Substitutions in a minibinder against a Thermobifida helix-turn-helix motif

The target is a helix-turn-helix motif from Thermobifida.

Target sequence: MASCADLYRLLGDQSAMTDYQMACTSLGARLREIRVAAGLSGRALAQALGWHPSKVSKLELGRQTASVEDLKAWAGACGAPGSIAELLAMRRTLETHYANWRRQLAGNPSQTSGFRRSGEAYTPAPGC

Starting binder sequence: PPVPPITAEELRYIREMLGRMADFRLGITNDDDDDPDERLLFRLYDRIYALMQEARTASPEEQQRILREVIRLLERFERALARFRAKQ

In silico complex, binder last:
């Protein structure tokens, strides 16, 4: 039987999961803004880049993460090379949130940190 | 009807599979967009994500019910992921 503290920790600390999700969709939304500002349809952009049309759609929805090369190509084809630094920064933020989420899922000795007896009184989660 | 409490083993499964969900999303490439397993994986991803957010504020009894559904969906996700990766 899972402890109340373990359940509470899993459920109460999902900010990294939300941050990762939002970073993925934010990068995609920015790519879409750049394409639309250039007056290009998704199909026209895919054709210009030699990509399958589904790649443009997936990138804009945040269902695929653009590589550094993809971001540079996108900005170049859209006539927006000045956006490259912004796009790369957003990609780095996405990677940071992914790493944070993976760390929270796999790396913390949650049982020891959730039931500390030495020096500091921790109150277990209520409602269990 | 009441549901059995989530076990420590089941909680570990949830944690492992949430990690594999994150890996799946980050690792998507420009493969063929007609893959039905890829579409299923994203539908399951979205549903599991929504259930996890709902469970955050649910009563303890509702949390157990929601997490049972999450486990069922994660088992489907795991099978679909195996099929998807076998095609790569």
């Amino acid at each position: 039987m899972a402890s109340c503290a373990d359940l509470y920790r899993l459920l109460g600390d999902q900010s990294a999961m939300t941050d990762y999700q939002m970073a993925c969709t934010s990068l995609g939304a920015r790519l879409r803004e750049i394409r639309v500002a250039a007056g290009l349809s998704g199909r026209a952009l895919a054709q210009a880049l030699g990509w399958h049309p589904s790649k443009v759609s997936k990138l804009e929805l945040g269902r695929q993460t653009a590589s550094v090369e993809d971001l540079k190509a996108w900005a170049g084809a859209c006539g927006a090379p000045g956006s490259i630094a912004e796009l790369l920064a957003m990609r780095r933020t996405l990677e940071t949130h992914y790493a944070n989420w993976r760390r929270q899922l796999a790396g913390n000795p949650s049982q020891t940190s959730g039931f500390r007896r030495s020096g500091e009184a921790y109150t277990p989660a209520p409602g269990c | 009807p009441p549901v059995p409490p989530i076990t420590a083993e089941e909680l570990r499964y949830i944690r492992e599979m949430l990690g594999r969900m994150a890996d799946f999303r980050l690792g998507i490439t420009n493969d063929d967009d007609d893959d039905p397993d890829e579409r299923l994986l994203f539908r399951l991803y979205d549903r599991i994500y929504a259930l996890m957010q709902e469970a955050r504020t649910a009563s303890p009894e509702e949390q157990q019910r929601i997490l049972r559904e999450v486990i069922r969906l994660l088992e489907r996700f795991e099978r679909a992921l195996a099929r998807f990766r076998a095609k790569q």

Every structure and effect described here is a computed prediction, and no binding was measured.

1. Q: In the starting binder, the first parent sequence, R15 in helix 1 lies against target L10, and loop residue I28 against target Q64. What do R15F and I28Y do?

A: The design ranks about level, so the parent stays. F15 touches target R9, L10 and L105, while Y28 keeps Q64 and hydrogen-bonds to target K58. Binder L11 and L26 each lose a contact, which may offset these gains.

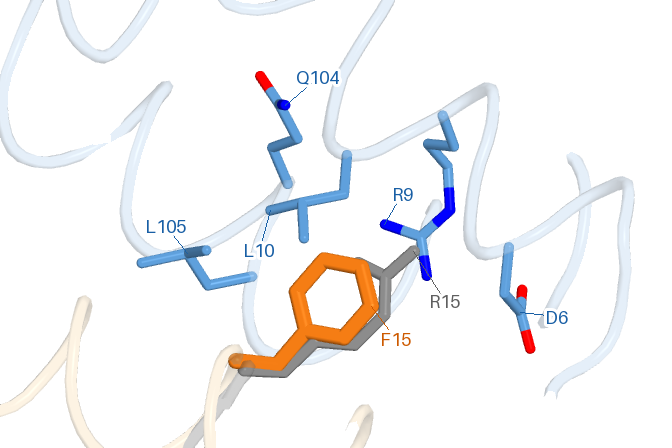
R15F near target R9, L10 and L105, with the old side chain gray, the new one orange and target residues blue. The close-ups each come from a single predicted structure, whose polar contacts are dashed; the discussion ignores those that don't recur across predictions.

2. Q: Binder L26 in helix 1 touches target T65 and Y98, and its backbone hydrogen-bonds to target Y20. How does L26Y compare?

A: Predicted affinity rises, and this design becomes the parent sequence. Y26 keeps the backbone bond and contacts target Y20, L94, E95 and Y98. The larger ring probably covers this partly aromatic patch more fully than leucine does.

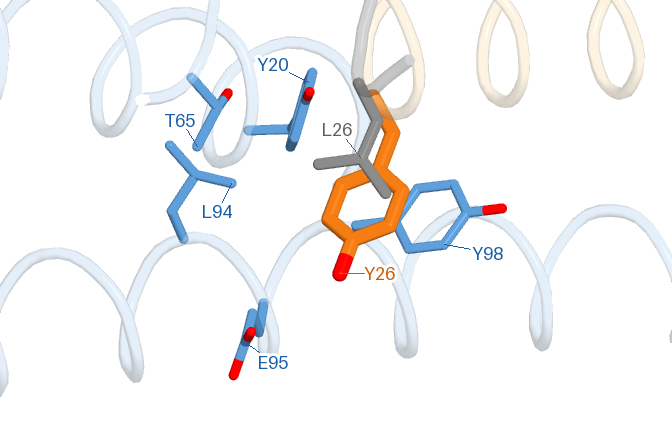
L26Y among target Y20, L94, E95 and Y98.

3. Q: Binder loop residue N30 makes a backbone hydrogen bond to target K58. R56 in helix 2 touches target L11 and Q14 and hydrogen-bonds to that leucine's backbone. What follows from N30I and R56F?

A: Predicted affinity is essentially unchanged, and the parent is kept. I30 rests against target K58 and Q64, and F56 against target L11. Added nonpolar contact seems only to balance the lost hydrogen bonds and binder D31's lost salt bridge to target K55.

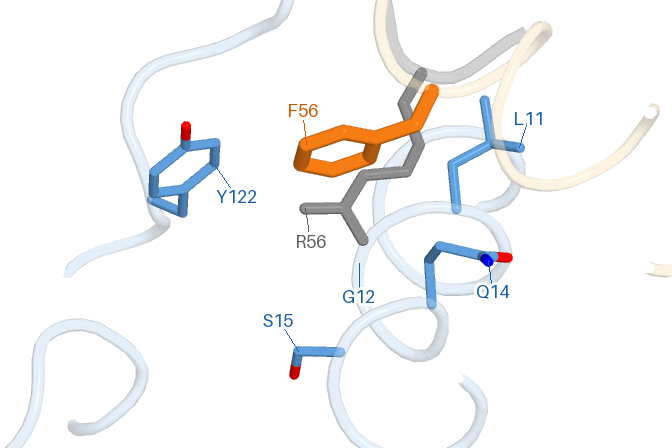
R56F beside target L11 and Q14.

4. Q: Binder loop residue D31 pairs with target K55 and hydrogen-bonds to target Q64, while F42 in helix 2 leans on target R63. How do D31E and F42Q fare?

A: The calculation favors them, and both are carried forward. E31 only grazes target K58, but Q42 stays against R63 and hydrogen-bonds to its backbone. A polar amide may suit that spot, although neither substitution is tested alone.

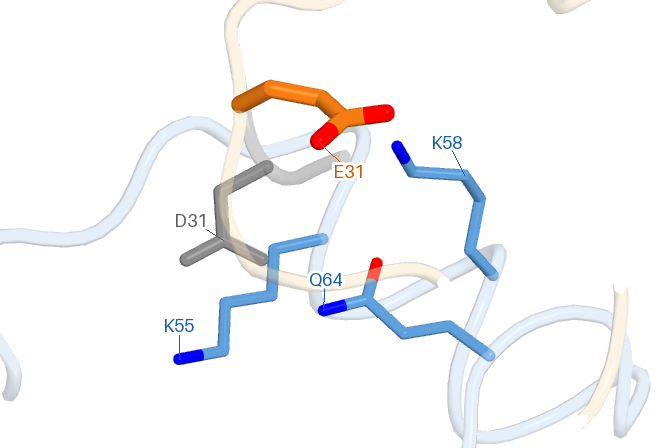
D31E near target K55, K58 and Q64.

5. Q: Binder loop residue I6 shares a backbone hydrogen bond with target A2, and A22 in helix 1 sits against target Y98 and W101. What is the effect of I6Y and A22Y?

A: The design ranks far lower and is dropped. Y6 keeps the backbone bond. Y22 adds target M17, Y20 and a hydrogen bond to the backbone of target A16, but binder L11 and R15 lose target L10. A bulky ring at 22 may displace helix 1, though Y6 could share the blame.

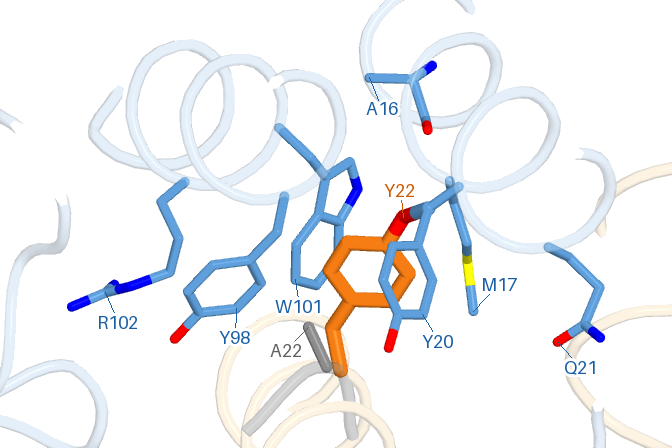
A22Y among target A16, M17, Y20, Y98 and W101.

6. Q: In the binder's loop, I28 touches target Q64 and T29 only brushes it. What happens with I28S and T29P?

A: The pair is predicted to improve binding and joins the parent sequence. S28 hydrogen-bonds to target D70, and P29 nestles against target K55, K58, L59 and Q64. Binder A22 and F24 gain backbone hydrogen bonds to target Y20 and Q64, respectively. Proline restricts the backbone and may hold the loop in a shape that fits.

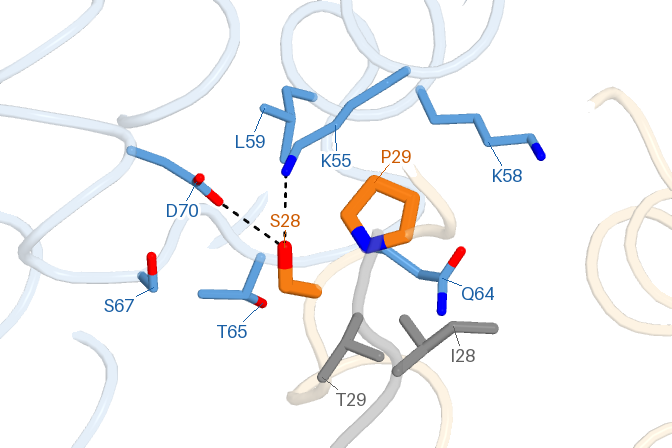
T29P and I28S near target K55, K58, L59, Q64 and D70.

7. Q: Binder F24 in helix 1 lies against target Q64 and hydrogen-bonds to it through the backbone. How does F24W rank?

A: Lower, so phenylalanine stays. W24 makes no lasting target contact, and binder A22 loses its hydrogen bond to target Y20. The larger indole probably cannot settle where the phenyl ring does.

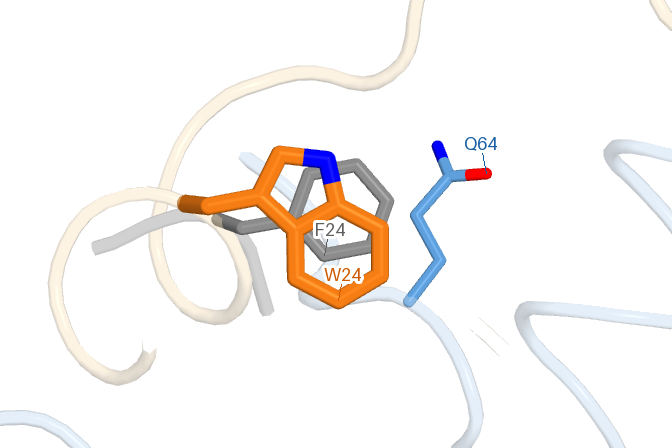
F24W beside target Q64.

8. Q: Binder R25 in helix 1 touches target C24 and R63, despite the latter's like charge, and hydrogen-bonds to target Q21 and the R63 backbone. Its own backbone bonds to target T65. Binder loop residue D34 touches target S54. What do R25Q and D34H do?

A: Predicted affinity falls sharply, and both are discarded. Q25 keeps much of arginine's footprint, but H34 leaves the target, and binder F24 and G27 lose backbone bonds to target Q64 and T65. The loop appears to loosen, perhaps because an acid at 34 suits the nearby target lysines, but the two effects cannot be separated.

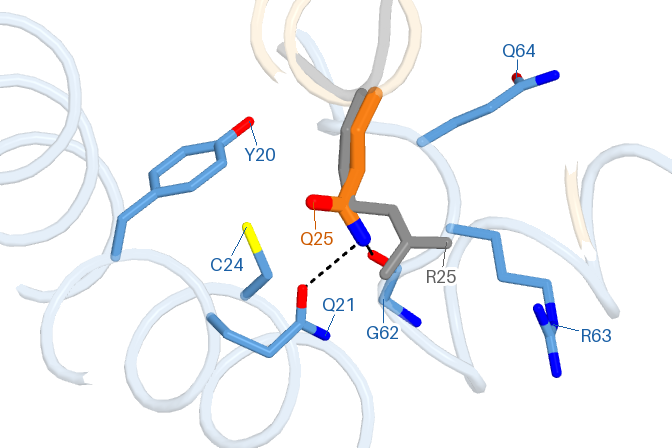
R25Q among target Y20, Q21, C24, G62 and R63.

9. Q: Binder D23 in helix 1 hydrogen-bonds to target Y98 and forms a salt bridge with target R102. D46 in helix 2 forms one with target R63. How do D23E and D46Y compare?

A: The calculation disfavors them, and the parent stands. The binder adopts a different pose, with E23 at target T18, Q21 and W101, and Y46 hydrogen-bonded to R63. Both salt bridges are gone, suggesting that they help set the original orientation.

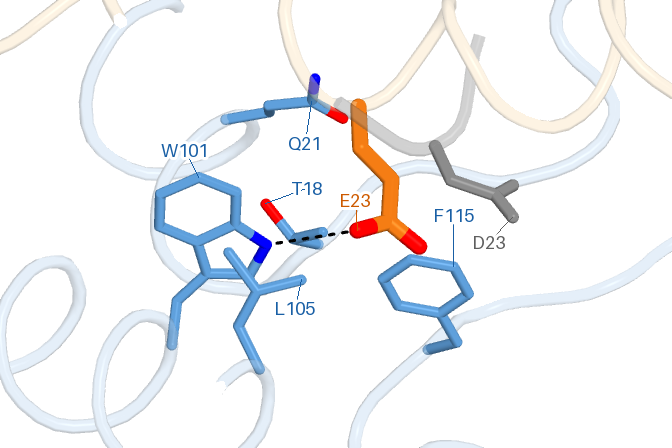
D23E with target T18, Q21 and W101, the parent binder laid onto the new pose.

10. Q: Binder S28 hydrogen-bonds to target D70, and P29 contacts target K55, K58, L59 and Q64. What follows from S28M and P29T?

A: They are predicted to impair binding and are not kept. M28 touches only target Q64, T29 hardly reaches it, and the backbone bonds from binder A22 and F24 disappear. This roughly reverses design 6, supporting the value of serine and proline as a pair.

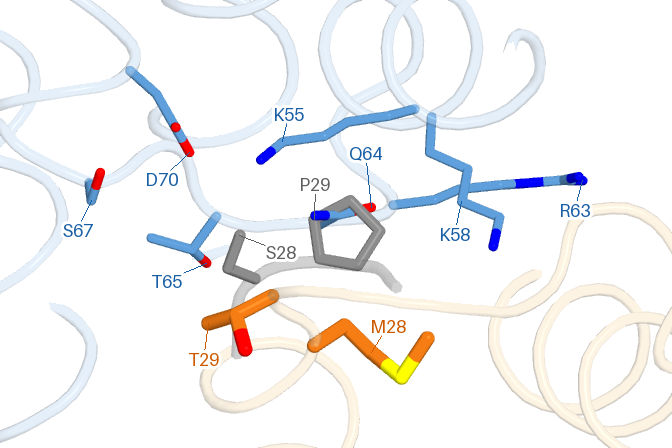
S28M and P29T near target K55, K58, Q64 and D70.

11. Q: In the binder's loop, N30 grazes target K55, and D33 grazes target H52, S54 and K58. Y45 in helix 2 hydrogen-bonds to target Q21. How do N30L, D33E and Y45A fare?

A: The design ranks higher and becomes the parent sequence. L30 and E33 remain marginal contacts, and A45 has no steady one. The gains lie elsewhere: binder E31 hydrogen-bonds to target W51, binder D34 pairs with target K58, and binder E38 meets target Q64. The loop may be reseating, but no single substitution can be credited.

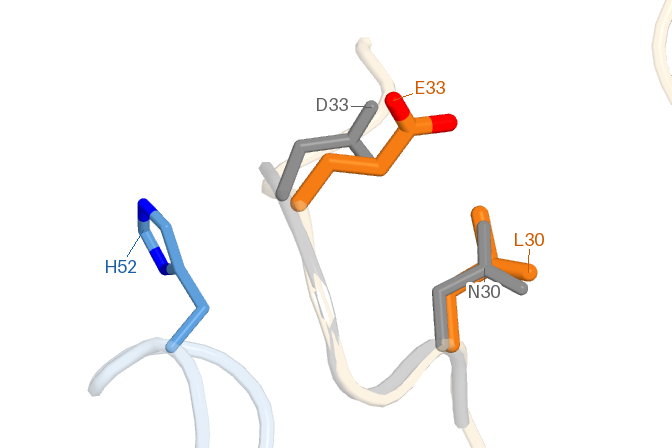
D33E and N30L near target H52.

12. Q: Binder P29 sits against target K55, K58, L59 and Q64, and Y49 in helix 2 against target M17 and Q21. What is the effect of P29D and Y49Q?

A: The design ranks far below the parent, which is retained. Q49 keeps both neighbors and adds a hydrogen bond to Q21, whereas D29 loses hold of the target. As in design 10, removing proline is a plausible cause, though losing the ring at 49 may also matter.

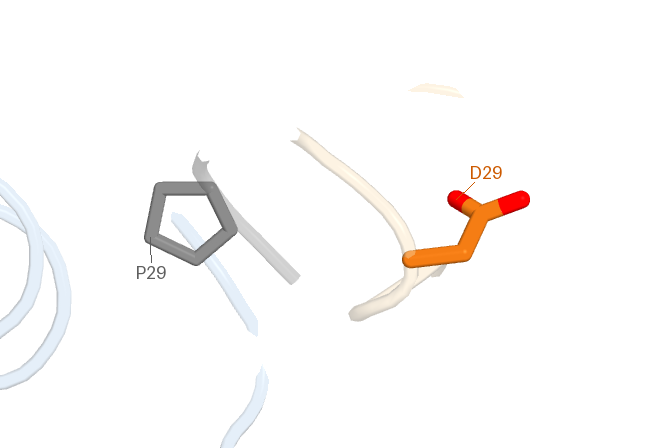
P29D, with the parent binder laid onto the new pose and no target residue close enough to draw.

13. Q: In binder helix 1, L11 touches target A2, D6 and L7. Y26 touches target L94, E95 and Y98, with a backbone bond to target Y20. What happens with L11V and Y26D?

A: Predicted affinity drops steeply, and neither is kept. The calculation finds no reliable placement for the binder, so new contacts cannot be read. Aspartate would put a short, charged group on a largely nonpolar patch beside acidic E95, and valine's shorter reach may add to the cost.

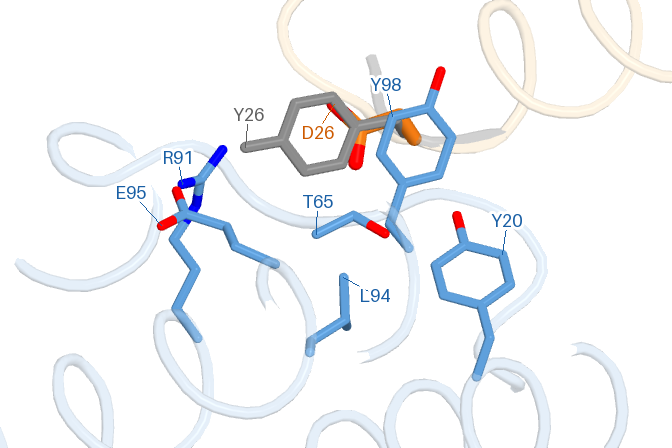
Y26D with target Y20, L94, E95 and Y98.

14. Q: Binder R25 now touches target Y20, C24 and R63, with backbone bonds to target T65. P60 in binder helix 3 touches target P126. What do R25A and P60L do?

A: The ranking hardly moves, and the parent stays. A25 keeps Y20 and the T65 bonds, while L60 skims target L7 and G127. Position 25 seems here to work mainly through its backbone. That makes D34H more suspect in design 8, although the parent differed.

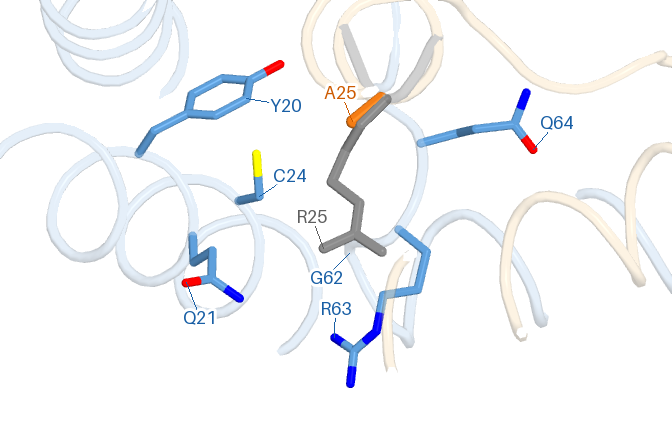
R25A near target Y20, C24 and R63.

15. Q: Binder P60 rests against target P126. How does P60S alone compare?

A: The calculation shows no clear preference, so proline remains. S60 has no persistent target contact, and binder Y26 gains a hydrogen bond to target E95. With leucine also tolerated, position 60 appears to contribute little.

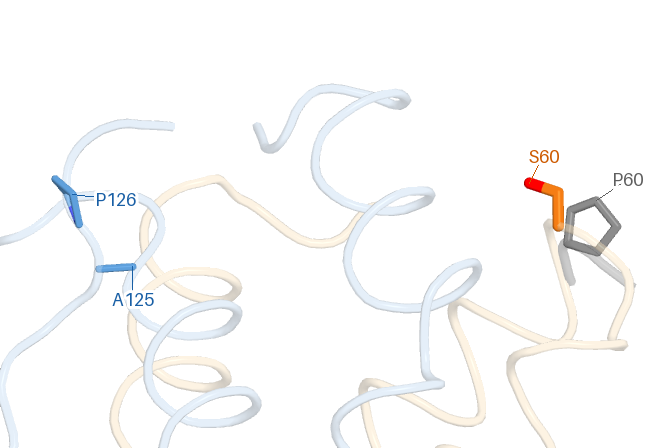
P60S near target A125 and P126.

16. Q: Binder Y26 contacts target L94, E95 and Y98 and bonds to target Y20. Binder E31 hydrogen-bonds to target W51 and H52 and touches target K55. Q53 in binder helix 2 brushes target Q14, M17 and T18. What follows from Y26M, E31D and Q53K?

A: Predicted affinity is about the same, and the parent is unchanged. M26 covers target Y20, L94 and Y98, and K53 touches M17. D31 trades the W51 hydrogen bond for a salt bridge with K55, but sits near like-charged target D70. Methionine may supply enough nonpolar surface to replace tyrosine, unless the other substitutions mask a loss.

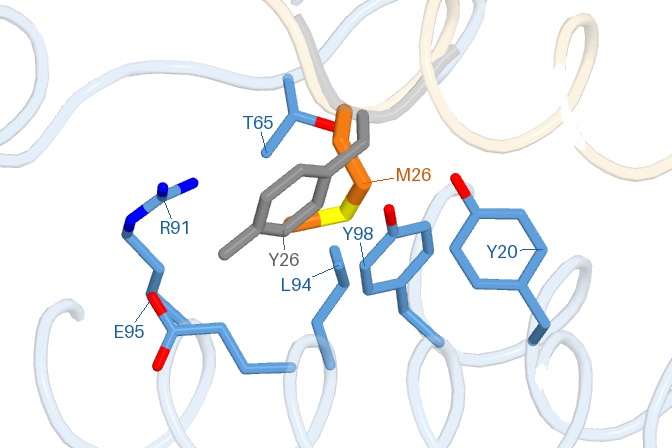
Y26M among target Y20, L94 and Y98.

The best overall is design 11, which ranks far above the start and has a confidently predicted interface. It carries L26Y, I28S, T29P, N30L, D31E, D33E, F42Q and Y45A.

Final binder sequence: PPVPPITAEELRYIREMLGRMADFRYGSPLEDEDDPDERLLQRLADRIYALMQEARTASPEEQQRILREVIRLLERFERALARFRAKQ

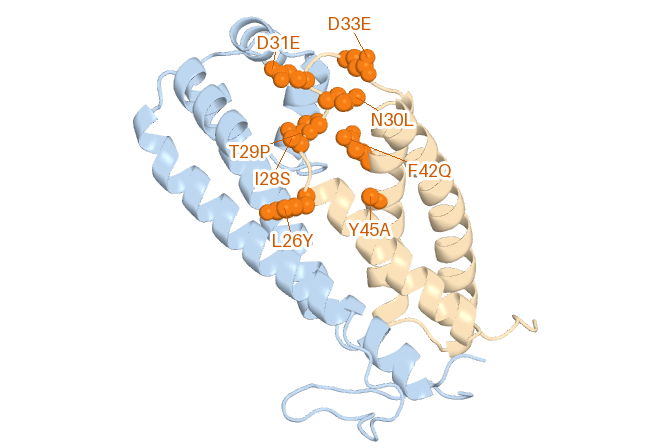
The final complex, with the target pale blue, the binder pale orange and side chains that differ from the start as orange spheres.

The predictions favor a large, uncharged side chain at binder position 26, against target L94 and Y98: tyrosine outranks leucine, and methionine appears tolerable. They favor serine with proline at 28 and 29, facing target D70 and the K55 to Q64 surface, and phenylalanine over tryptophan at 24. Less certainly, they favor a small residue at 22, a polar one at 42, and aspartates at 23, 34 and 46 opposite target R102, K58 and R63. Binder L11, L18, Y49, M52 and L67 supply nonpolar contact along the target's helices, though none is tested alone. The side chains at 25 and 60 look adaptable. The changes to avoid, each seen only in combination, are a charge at 26, bulk at 22, and loss of P29 or of those aspartates.